Target, a Limosilactobacillus protein adenylyltransferase: MTDEELQAKFLYDNGTLRNKFAIKNADELRLIEYRGVAEREVALLQQQPKIKSFEDLQTINKFLFGWLYDWAGELRNYYISKAGFDFLEYGRFDNAIKYINDEIGRLNKKKQPTIEDYAALLNDLNYIHPFREGNGRSTKLFIQLIALHHGQVIDYPADNAEMIAGLNQSDVGIIAKTIALQKSAG

Starting design, a 69-residue minibinder: MKLDIDLDADDPDELIDEFVEFLKELMENGLIDGFDDDDDEAFNPYDYAFDLLIKKIMKVMLKQKKKKK

Backbone model:
């Protein structure tokens, strides 16, 4: 799929994401999106569903964004890069998903996963970058739900330049230094 | 760039309202543009504010759970 075909598929002529409400003003769309996603993140944090597999990440993205975007929850079928960093080739998703499912299985068997365990999962999911949008918000929530099930809370940095640098180098050690782990209940 | 976000409410719905009002102020002042929330470039003020909101919401929700027990 060419860049022009991707733009036509996902964007209106002015560059605003195509959406279920036909909102053409990007600022208006962004306000509506961030509010609706925040409300839905709260709902999932309250529900605290158990994470069993990569499919749950697709379900999360669909729940967070599907009220607004048709692409929500769908795995991409095109290449993506970000400032020279190439995300996983979409033809490799089947093997990557098997790897993630094994990783989740190992995490679910531990009583107390480590910061390094969560940093490794974050690194792996960041590289996969499976969706058109919302990869960051969906992934952080996904991992937070795993942590909550273990009685832990991950403290992600809001000022996240160092974490992003670690992700761009695929350096789990750097990533692990930027997050903190706390108990959710005494 | 750091932004001062004043999220003081004790309720998740009120925190979200404060968050939205903050975003409106940023837009009115012309500080925010772009569609990529996963951009590897520097500072994204929407994601910064969103992450702070979620941190505050987590604290409020966990506090409320302890009170019920």
């Amino acid at each position: 799929m060419t860049d022009e075909e991707l733009q036509a598929k996902f964007l209106y002529d002015n560059g605003t994401l195509r959406n279920k409400f036909a909102i053409k003003n990007a600022d208006e769309l962004r306000l509506i999106e961030y509010r609706g996603v925040a409300e839905r993140e709260v709902a999932l944090l309250q529900q605290q569903p158990k994470i069993k597999s990569f499919e749950d990440l697709q379900t999360i993205n669909k729940f967070l964004f599907g009220w607004l975007y048709d692409w929500a929850g769908e795995l991409r079928n095109y290449y993506i890069s970000k400032a020279g960093f190439d995300f996983l080739e979409y033809g490799r998703f089947d093997n990557a998903i098997k790897y993630i499912n094994d990783e989740i299985g190992r995490l679910n068997k531990k009583k107390q996963p480590t910061i390094e365990d969560y940093a490794a999962l974050l690194n792996d999911l960041n590289y996969i970058h499976p969706f058109r949008e919302g990869n960051g918000r969906s992934t952080k929530l996904f991992i937070q739900l795993i942590a909550l099930h273990h009685g832990q809370v991950i403290d992600y940095p809001a000022d996240n330049a160092e974490m992003i640098a670690g992700l761009n180098q695929s350096d789990v050690g750097i990533i692990a230094k930027t997050i903190a782990l706390q108990k959710s209940a005494g | 760039m750091k932004l001062d976000i004043d999220l003081d409410a004790d309720d998740p719905d009120e925190l979200i309202d404060e968050f939205v009002e903050f975003l409106k102020e940023l837009m009115e002042n012309g500080l925010i543009d772009g569609f990529d929330d996963d951009d590897d470039e520097a500072f994204n003020p929407y994601d910064y504010a969103f992450d702070l909101l979620i941190k505050k919401i987590m604290k409020v929700m966990l506090k409320q759970k302890k009170k019920k027990k």

The binder's first helix lay along the target helix bearing Leu31, Tyr34, Arg35 and Ala38. Its second helix crossed target Tyr34, Glu41 and Leu45 and reached the stretch from Val153 to Asp159. All structures and binding outcomes here were predicted, with no affinity measurements behind them.

Residues belong to the binder unless marked as the target's. Each mutant was built on the current lead, initially the starting design, and was dropped unless stated otherwise.

## Mutant 1

Lys2Arg and Gly34Asn changed loop residues without steady contacts. Glu41Asp changed one grazing target Ala83, and Ile54Val a second-helix residue grazing target Glu41 and Leu45. Predicted affinity held level. Asp41 hydrogen-bonded to target Asn168 and Val54 rested against target Glu41, to no net benefit.

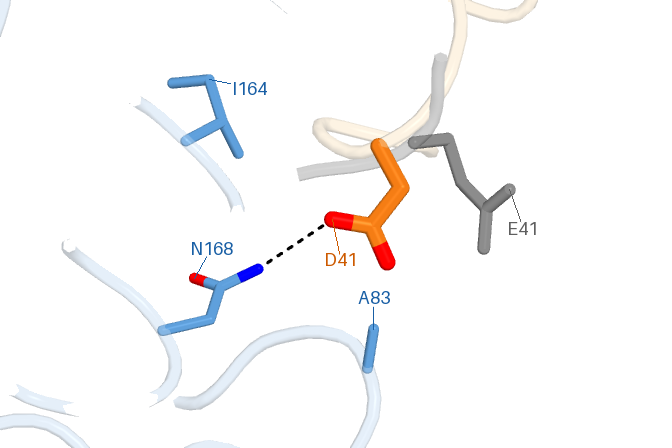
Glu41Asp near target Ala83 and Asn168, with the old side chain gray, the new one orange and target residues blue. Throughout, dashed lines are the polar contacts of just the one model drawn; the discussion ignores those that don't recur across predictions.

## Mutant 2

Ile16Ala and Met61Tyr replaced helical residues touching target Ala38/Glu39 and Leu45/Gln46, respectively. Lys2Glu and Ile32Ser changed loop residues with little or no contact. A large predicted loss followed, and the binder could not be placed reliably. Shrinking Ile16 may have removed needed hydrophobic surface, though any of the four could have contributed.

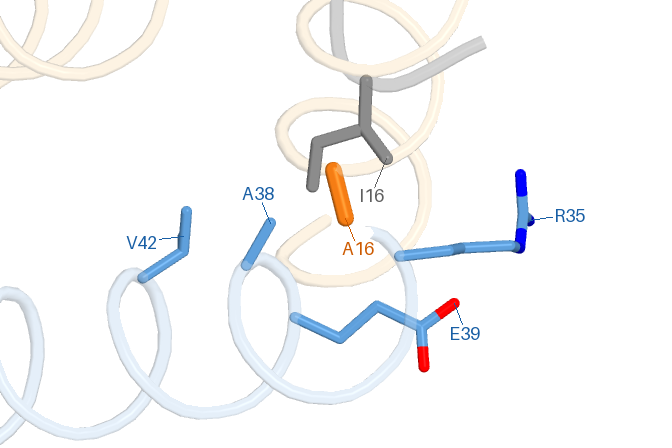
Ile16Ala beside target Ala38 and Glu39.

## Mutant 3

Lys55Gln replaced a salt-bridge partner of target Asp155, and Leu62Met a residue touching target Ser184. Predicted binding was essentially unchanged. Gln55 kept the lysine's hydrogen bond to the backbone of target Tyr156, and Met62 added target Val153. The salt bridge was either dispensable or offset by that packing.

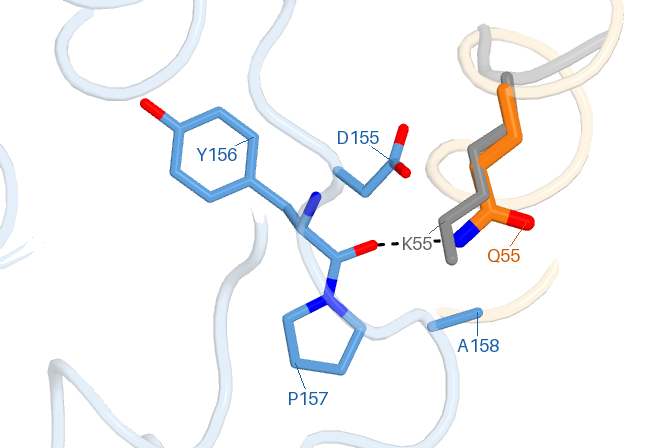
Lys55Gln beside target Asp155 and Tyr156.

## Mutant 4

Phe50Tyr altered a second-helix ring nestled among target Tyr34, Val37, Ala38, Glu41 and Arg137. Met58Ile altered a contact with target Leu45, Gln144, Leu148 and Val153. The pair was predicted to strengthen binding and became the current lead.

Tyr50 kept the ring's packing and added a hydrogen bond to target Glu41, while Ile58 retained its neighbors except target Leu148. Loop residue Asp37 also gained a salt bridge with target Arg30. A hydroxyl reaching a carboxylate plausibly helped, but neither mutation was tested alone.

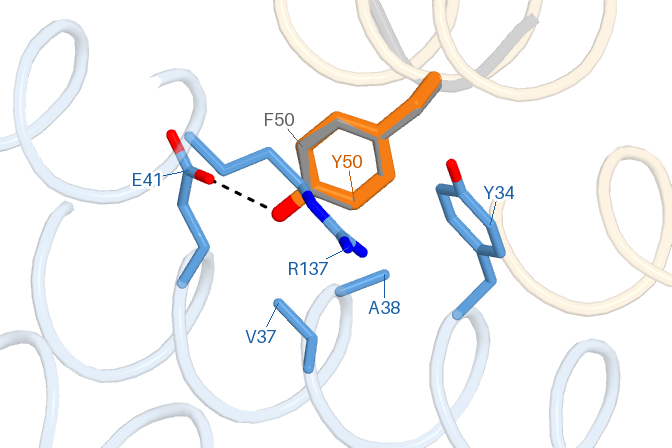
Phe50Tyr among target Tyr34, Glu41 and Arg137.

## Mutant 5

Tyr48Val replaced a ring lying on target Ala158 and Asp159, and Ile58Ser a side chain against target Leu45, Gln144 and Val153. Predicted affinity decreased sharply. The binder shifted, Val48 kept only target Ala158, and Ser58 lost target Leu45. A small polar residue probably suited that largely hydrophobic patch poorly.

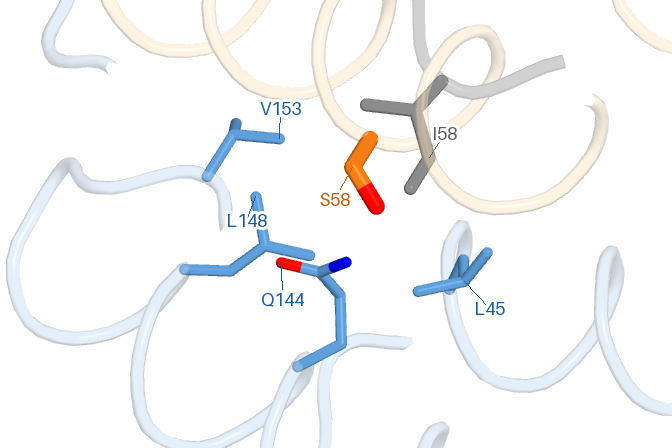
Ile58Ser near target Leu45, Gln144 and Val153.

## Mutant 6

Ile16Leu changed a contact with target Arg35, Ala38 and Glu39. Leu52Pro, Ile54Thr and Met61Arg changed second-helix residues touching target Ala158, Glu41 and Leu45/Gln46, respectively. The result was a large predicted loss, with no dependable binding arrangement. Proline disrupts helical hydrogen bonding, making it a likely but unproven cause.

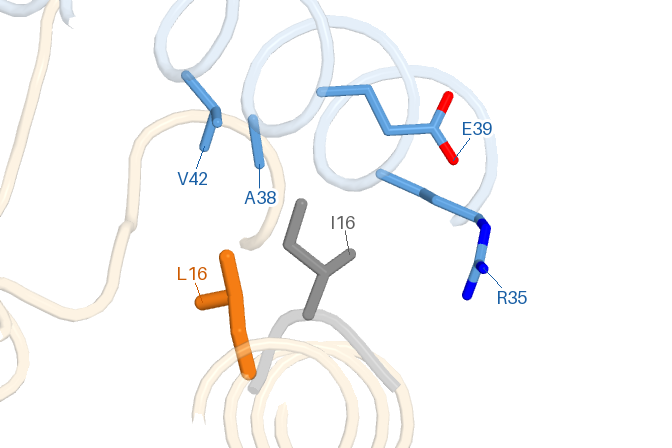
Ile16Leu, overlaid on the earlier design's pose, beside target Arg35, Ala38 and Glu39.

## Mutant 7

Met27Ile changed a first-helix contact with target Asp27, Arg30 and Leu31; Lys69Gln changed the free C-terminus. Predicted affinity stayed about the same. Ile27 lost target Arg30 but kept the other two, apparently enough for this position.

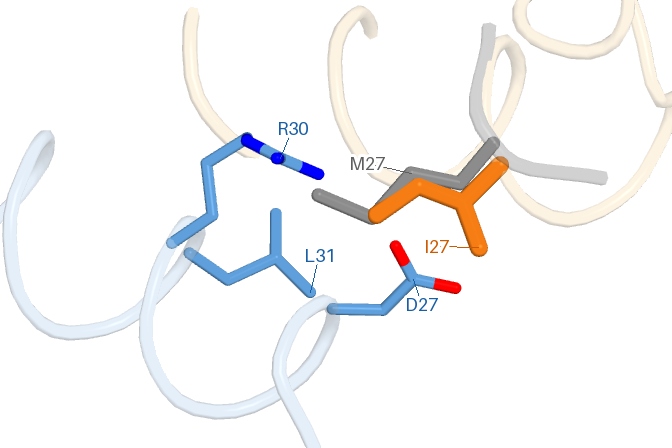
Met27Ile beside target Asp27, Arg30 and Leu31.

## Mutant 8

Leu23Val shortened a first-helix contact with target Leu31 and Tyr34, and Tyr50Gln replaced the ring bonded to target Glu41. Together they were predicted to weaken binding. The binder shifted, and Val23 lost target Leu31. Gln50 still hydrogen-bonded to target Glu41 but left target Tyr34, Val37 and Ala38, suggesting that the bond could not make up for lost packing.

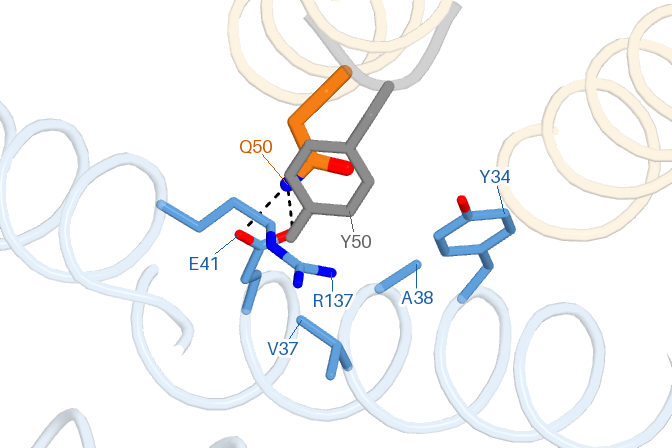
Tyr50Gln among target Tyr34, Glu41 and Arg137.

## Mutant 9

Ile54Arg replaced a contact with target Glu41, and Lys55Arg one with target Asp155 and Tyr156. Asp38Leu removed a charge near target Glu133, while Lys65Glu changed a residue without steady contacts. This gave a predicted loss. The arginines formed salt bridges with target Glu41 and Asp155, but position 55 lost its hydrogen bond to the target backbone. The binder also shifted, perhaps to accommodate their bulk.

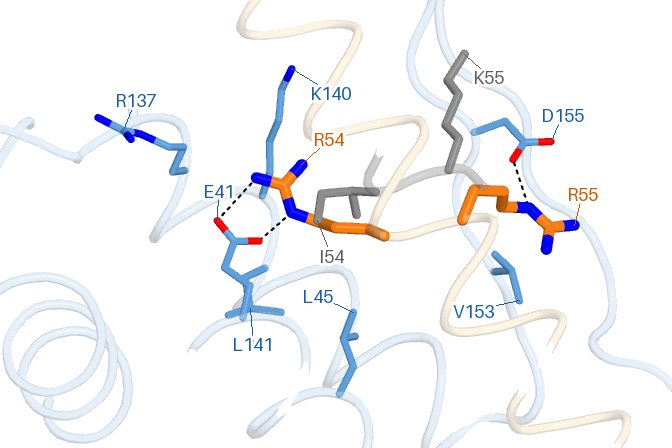
Lys55Arg and Ile54Arg near target Asp155 and Glu41.

## Mutant 10

Four mutations reworked the start of the second helix. Tyr46Met replaced a ring against target Arg30 and Tyr34, and Asp47Met a hydrogen-bond partner of target Tyr34. Tyr48Lys changed the contact with target Ala158 and Asp159, and Asp51Thr removed a salt bridge to target Lys140. Predicted affinity increased, and this mutant became the current lead.

Both methionines lay against target Tyr34, with Met47 also reaching target Arg137. Lys48 formed a salt bridge with target Asp159, Thr51 stayed on target Ala158, and Asp37 gained a hydrogen bond to target Tyr34. Nonpolar cover for the ring and a new charge pair may have outweighed the lost bonds, though individual contributions were unresolved.

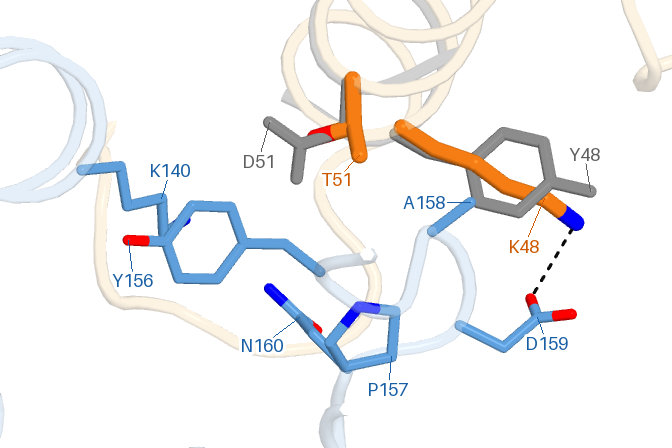
Asp51Thr and Tyr48Lys near target Lys140, Ala158 and Asp159.

## Mutant 11

Asp37Ser changed a loop residue bonded to target Arg30 and Tyr34 but close to target Glu33. Ala42Pro changed one touching target Ala161. No clear predicted gain or loss emerged. Ser37 hydrogen-bonded to target Arg30, and Pro42 added target Ile164. Relief of repulsion from target Glu33 may have balanced the lost salt bridge.

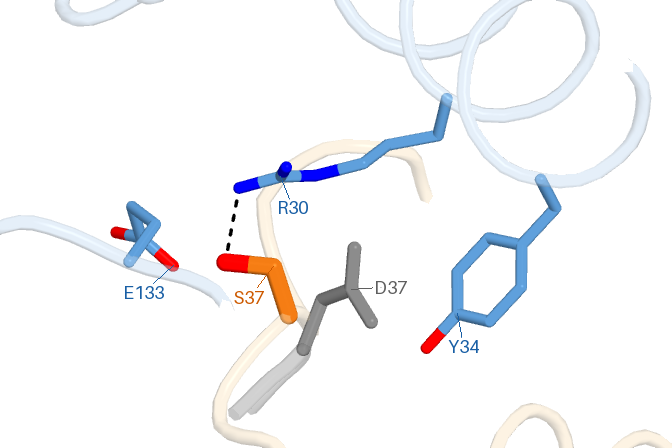
Asp37Ser beside target Arg30 and Tyr34.

## Mutant 12

Asp4Glu changed a loop residue clear of the target, and Met27Ile revisited the contact with target Asp27 and Leu31. Predicted binding remained comparable. Ile27 kept both neighbors, again appearing interchangeable with methionine.

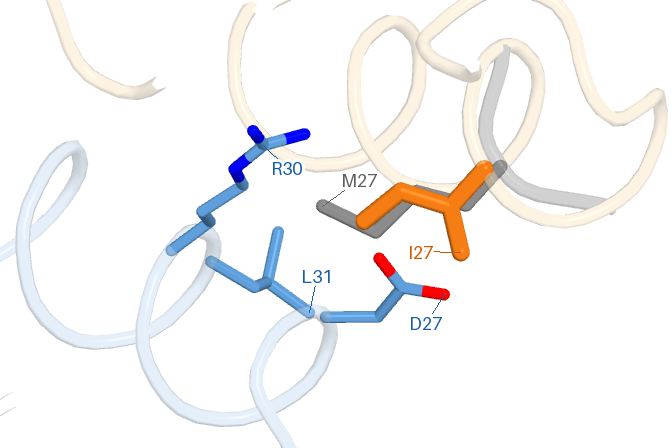
Met27Ile near target Asp27 and Leu31.

## Mutant 13

Met27Ile, at the same contact, was combined with Asp8Glu and Ile32Val, at loop positions without steady contacts, and Glu41Asn, at one grazing target Lys82 and Asn160. Predicted affinity hardly moved. Ile27 kept only target Asp27, and the new loop residues made glancing contacts at most, consistent with peripheral roles.

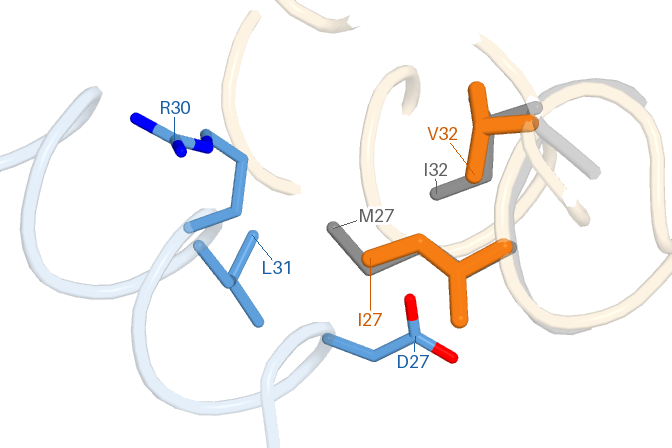
Met27Ile and Ile32Val near target Asp27, Arg30 and Leu31.

## Mutant 14

Ile16Ser changed the contact with target Ala38 and Glu39, and Met47Val that with target Tyr34 and Arg137. Thr51Ser and Leu62Met changed residues touching target Ala158 and Ser184, respectively. These were predicted to weaken binding greatly. The binder shifted, Ser16 lost steady contact, and Val47 merely brushed target Tyr34 and Asn160. Since Ser51 and Met62 kept their partners, lost packing at 16 and 47 seemed the likelier cause.

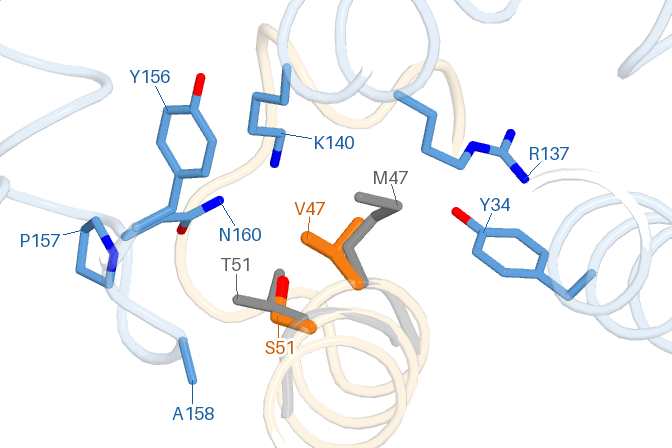
Thr51Ser and Met47Val near target Tyr34, Arg137 and Ala158.

## Mutant 15

Asp17Glu lengthened the first helix's salt-bridge partner for target Arg35, and Ile57Glu changed a second-helix contact with target Val42. Predicted affinity decreased. Both contacts persisted, although Ile16 lost target Ala38. Placing a carboxylate against a valine may have been costly.

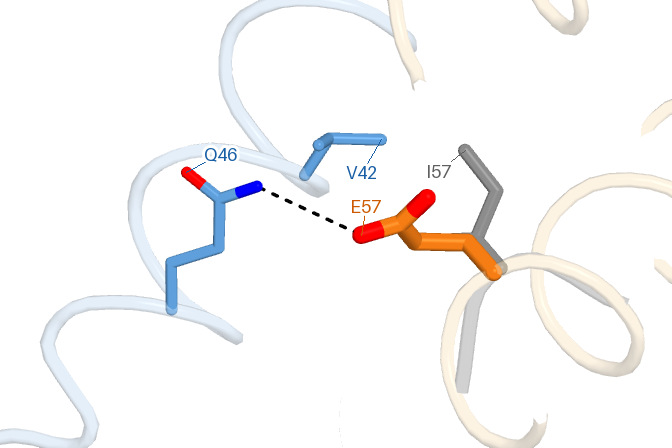
Ile57Glu beside target Val42 and Gln46.

## Mutant 16

Ala42Pro revisited the loop contact with target Ala161, alongside Lys69Gln at the free terminus. Predicted binding was effectively unaltered. Pro42 again reached target Ile164, and the loop apparently accommodated its rigid backbone.

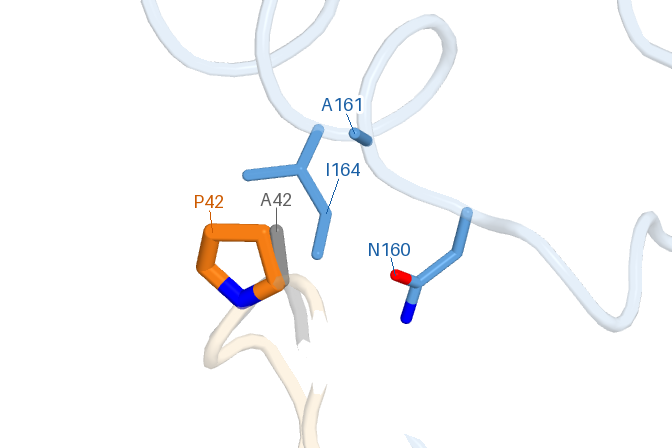
Ala42Pro beside target Ala161 and Ile164.

## Mutant 17

Leu23Phe and Met27Trp enlarged first-helix residues flanking target Leu31. Phe43Val shrank a loop contact with target Ala161, and Tyr50Ser replaced the ring between target Tyr34 and Glu41. The outcome was a predicted loss. Phe23 added target Arg30 and Trp27 added target Glu28, but Val43 lost contact and Ser50 only grazed target Glu41 and Arg137. The added bulk probably could not compensate for the missing rings.

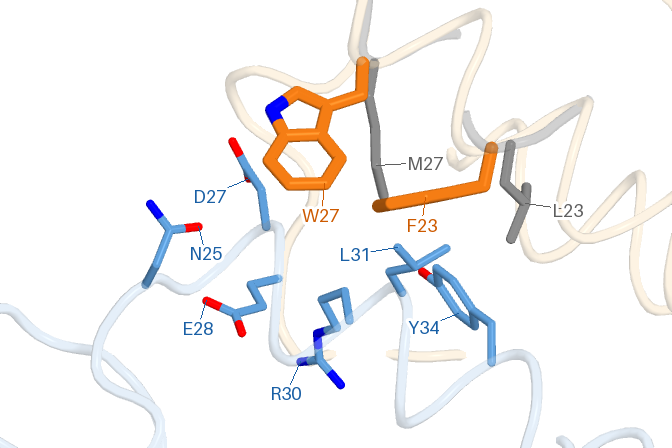
Met27Trp and Leu23Phe near target Arg30, Leu31 and Tyr34.

## What the predictions favor

Mutant 10 was the best design overall, with a confidently modelled interface and higher predicted affinity than the start. It carried Tyr46Met, Asp47Met, Tyr48Lys, Phe50Tyr, Asp51Thr and Met58Ile.

Final sequence: MKLDIDLDADDPDELIDEFVEFLKELMENGLIDGFDDDDDEAFNPMMKAYTLLIKKIIKVMLKQKKKKK

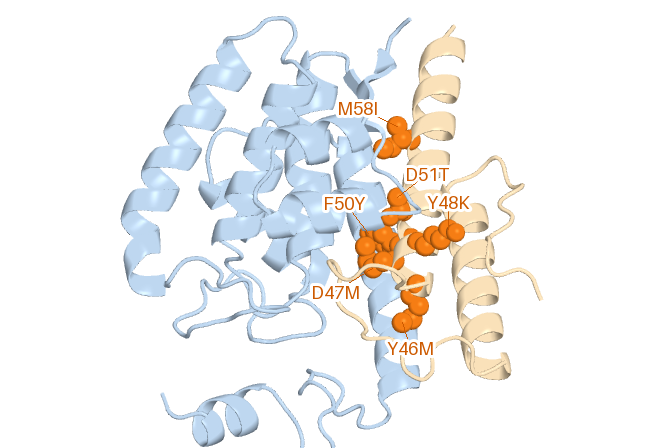
The final complex, with the target pale blue, the binder pale orange and side chains differing from the start as orange spheres.

Because mutations came in groups, single-position preferences remained inferences. The predictions favored an aromatic residue at 50, preferably tyrosine, packing against target Tyr34, Val37 and Ala38 while bonding to target Glu41. They also favored hydrophobic cover along that target helix: Ile16 on target Ala38, Leu23 on target Leu31, Met46 and Met47 on target Tyr34, Ile57 on target Val42, and Ile58 and Met61 on target Leu45.

Polar contacts bordered this core, with Asp17 meeting target Arg35, Asp39 meeting target Arg137, Lys48 meeting target Asp159, and lysine or glutamine at 55 bonding to the backbone of target Tyr156. Positions 27, 37, 42 and 62 tolerated modest changes. The predictions argued against small or polar replacements at 16, 50 and 58, against charges at 54 and 57, and against proline within the second helix.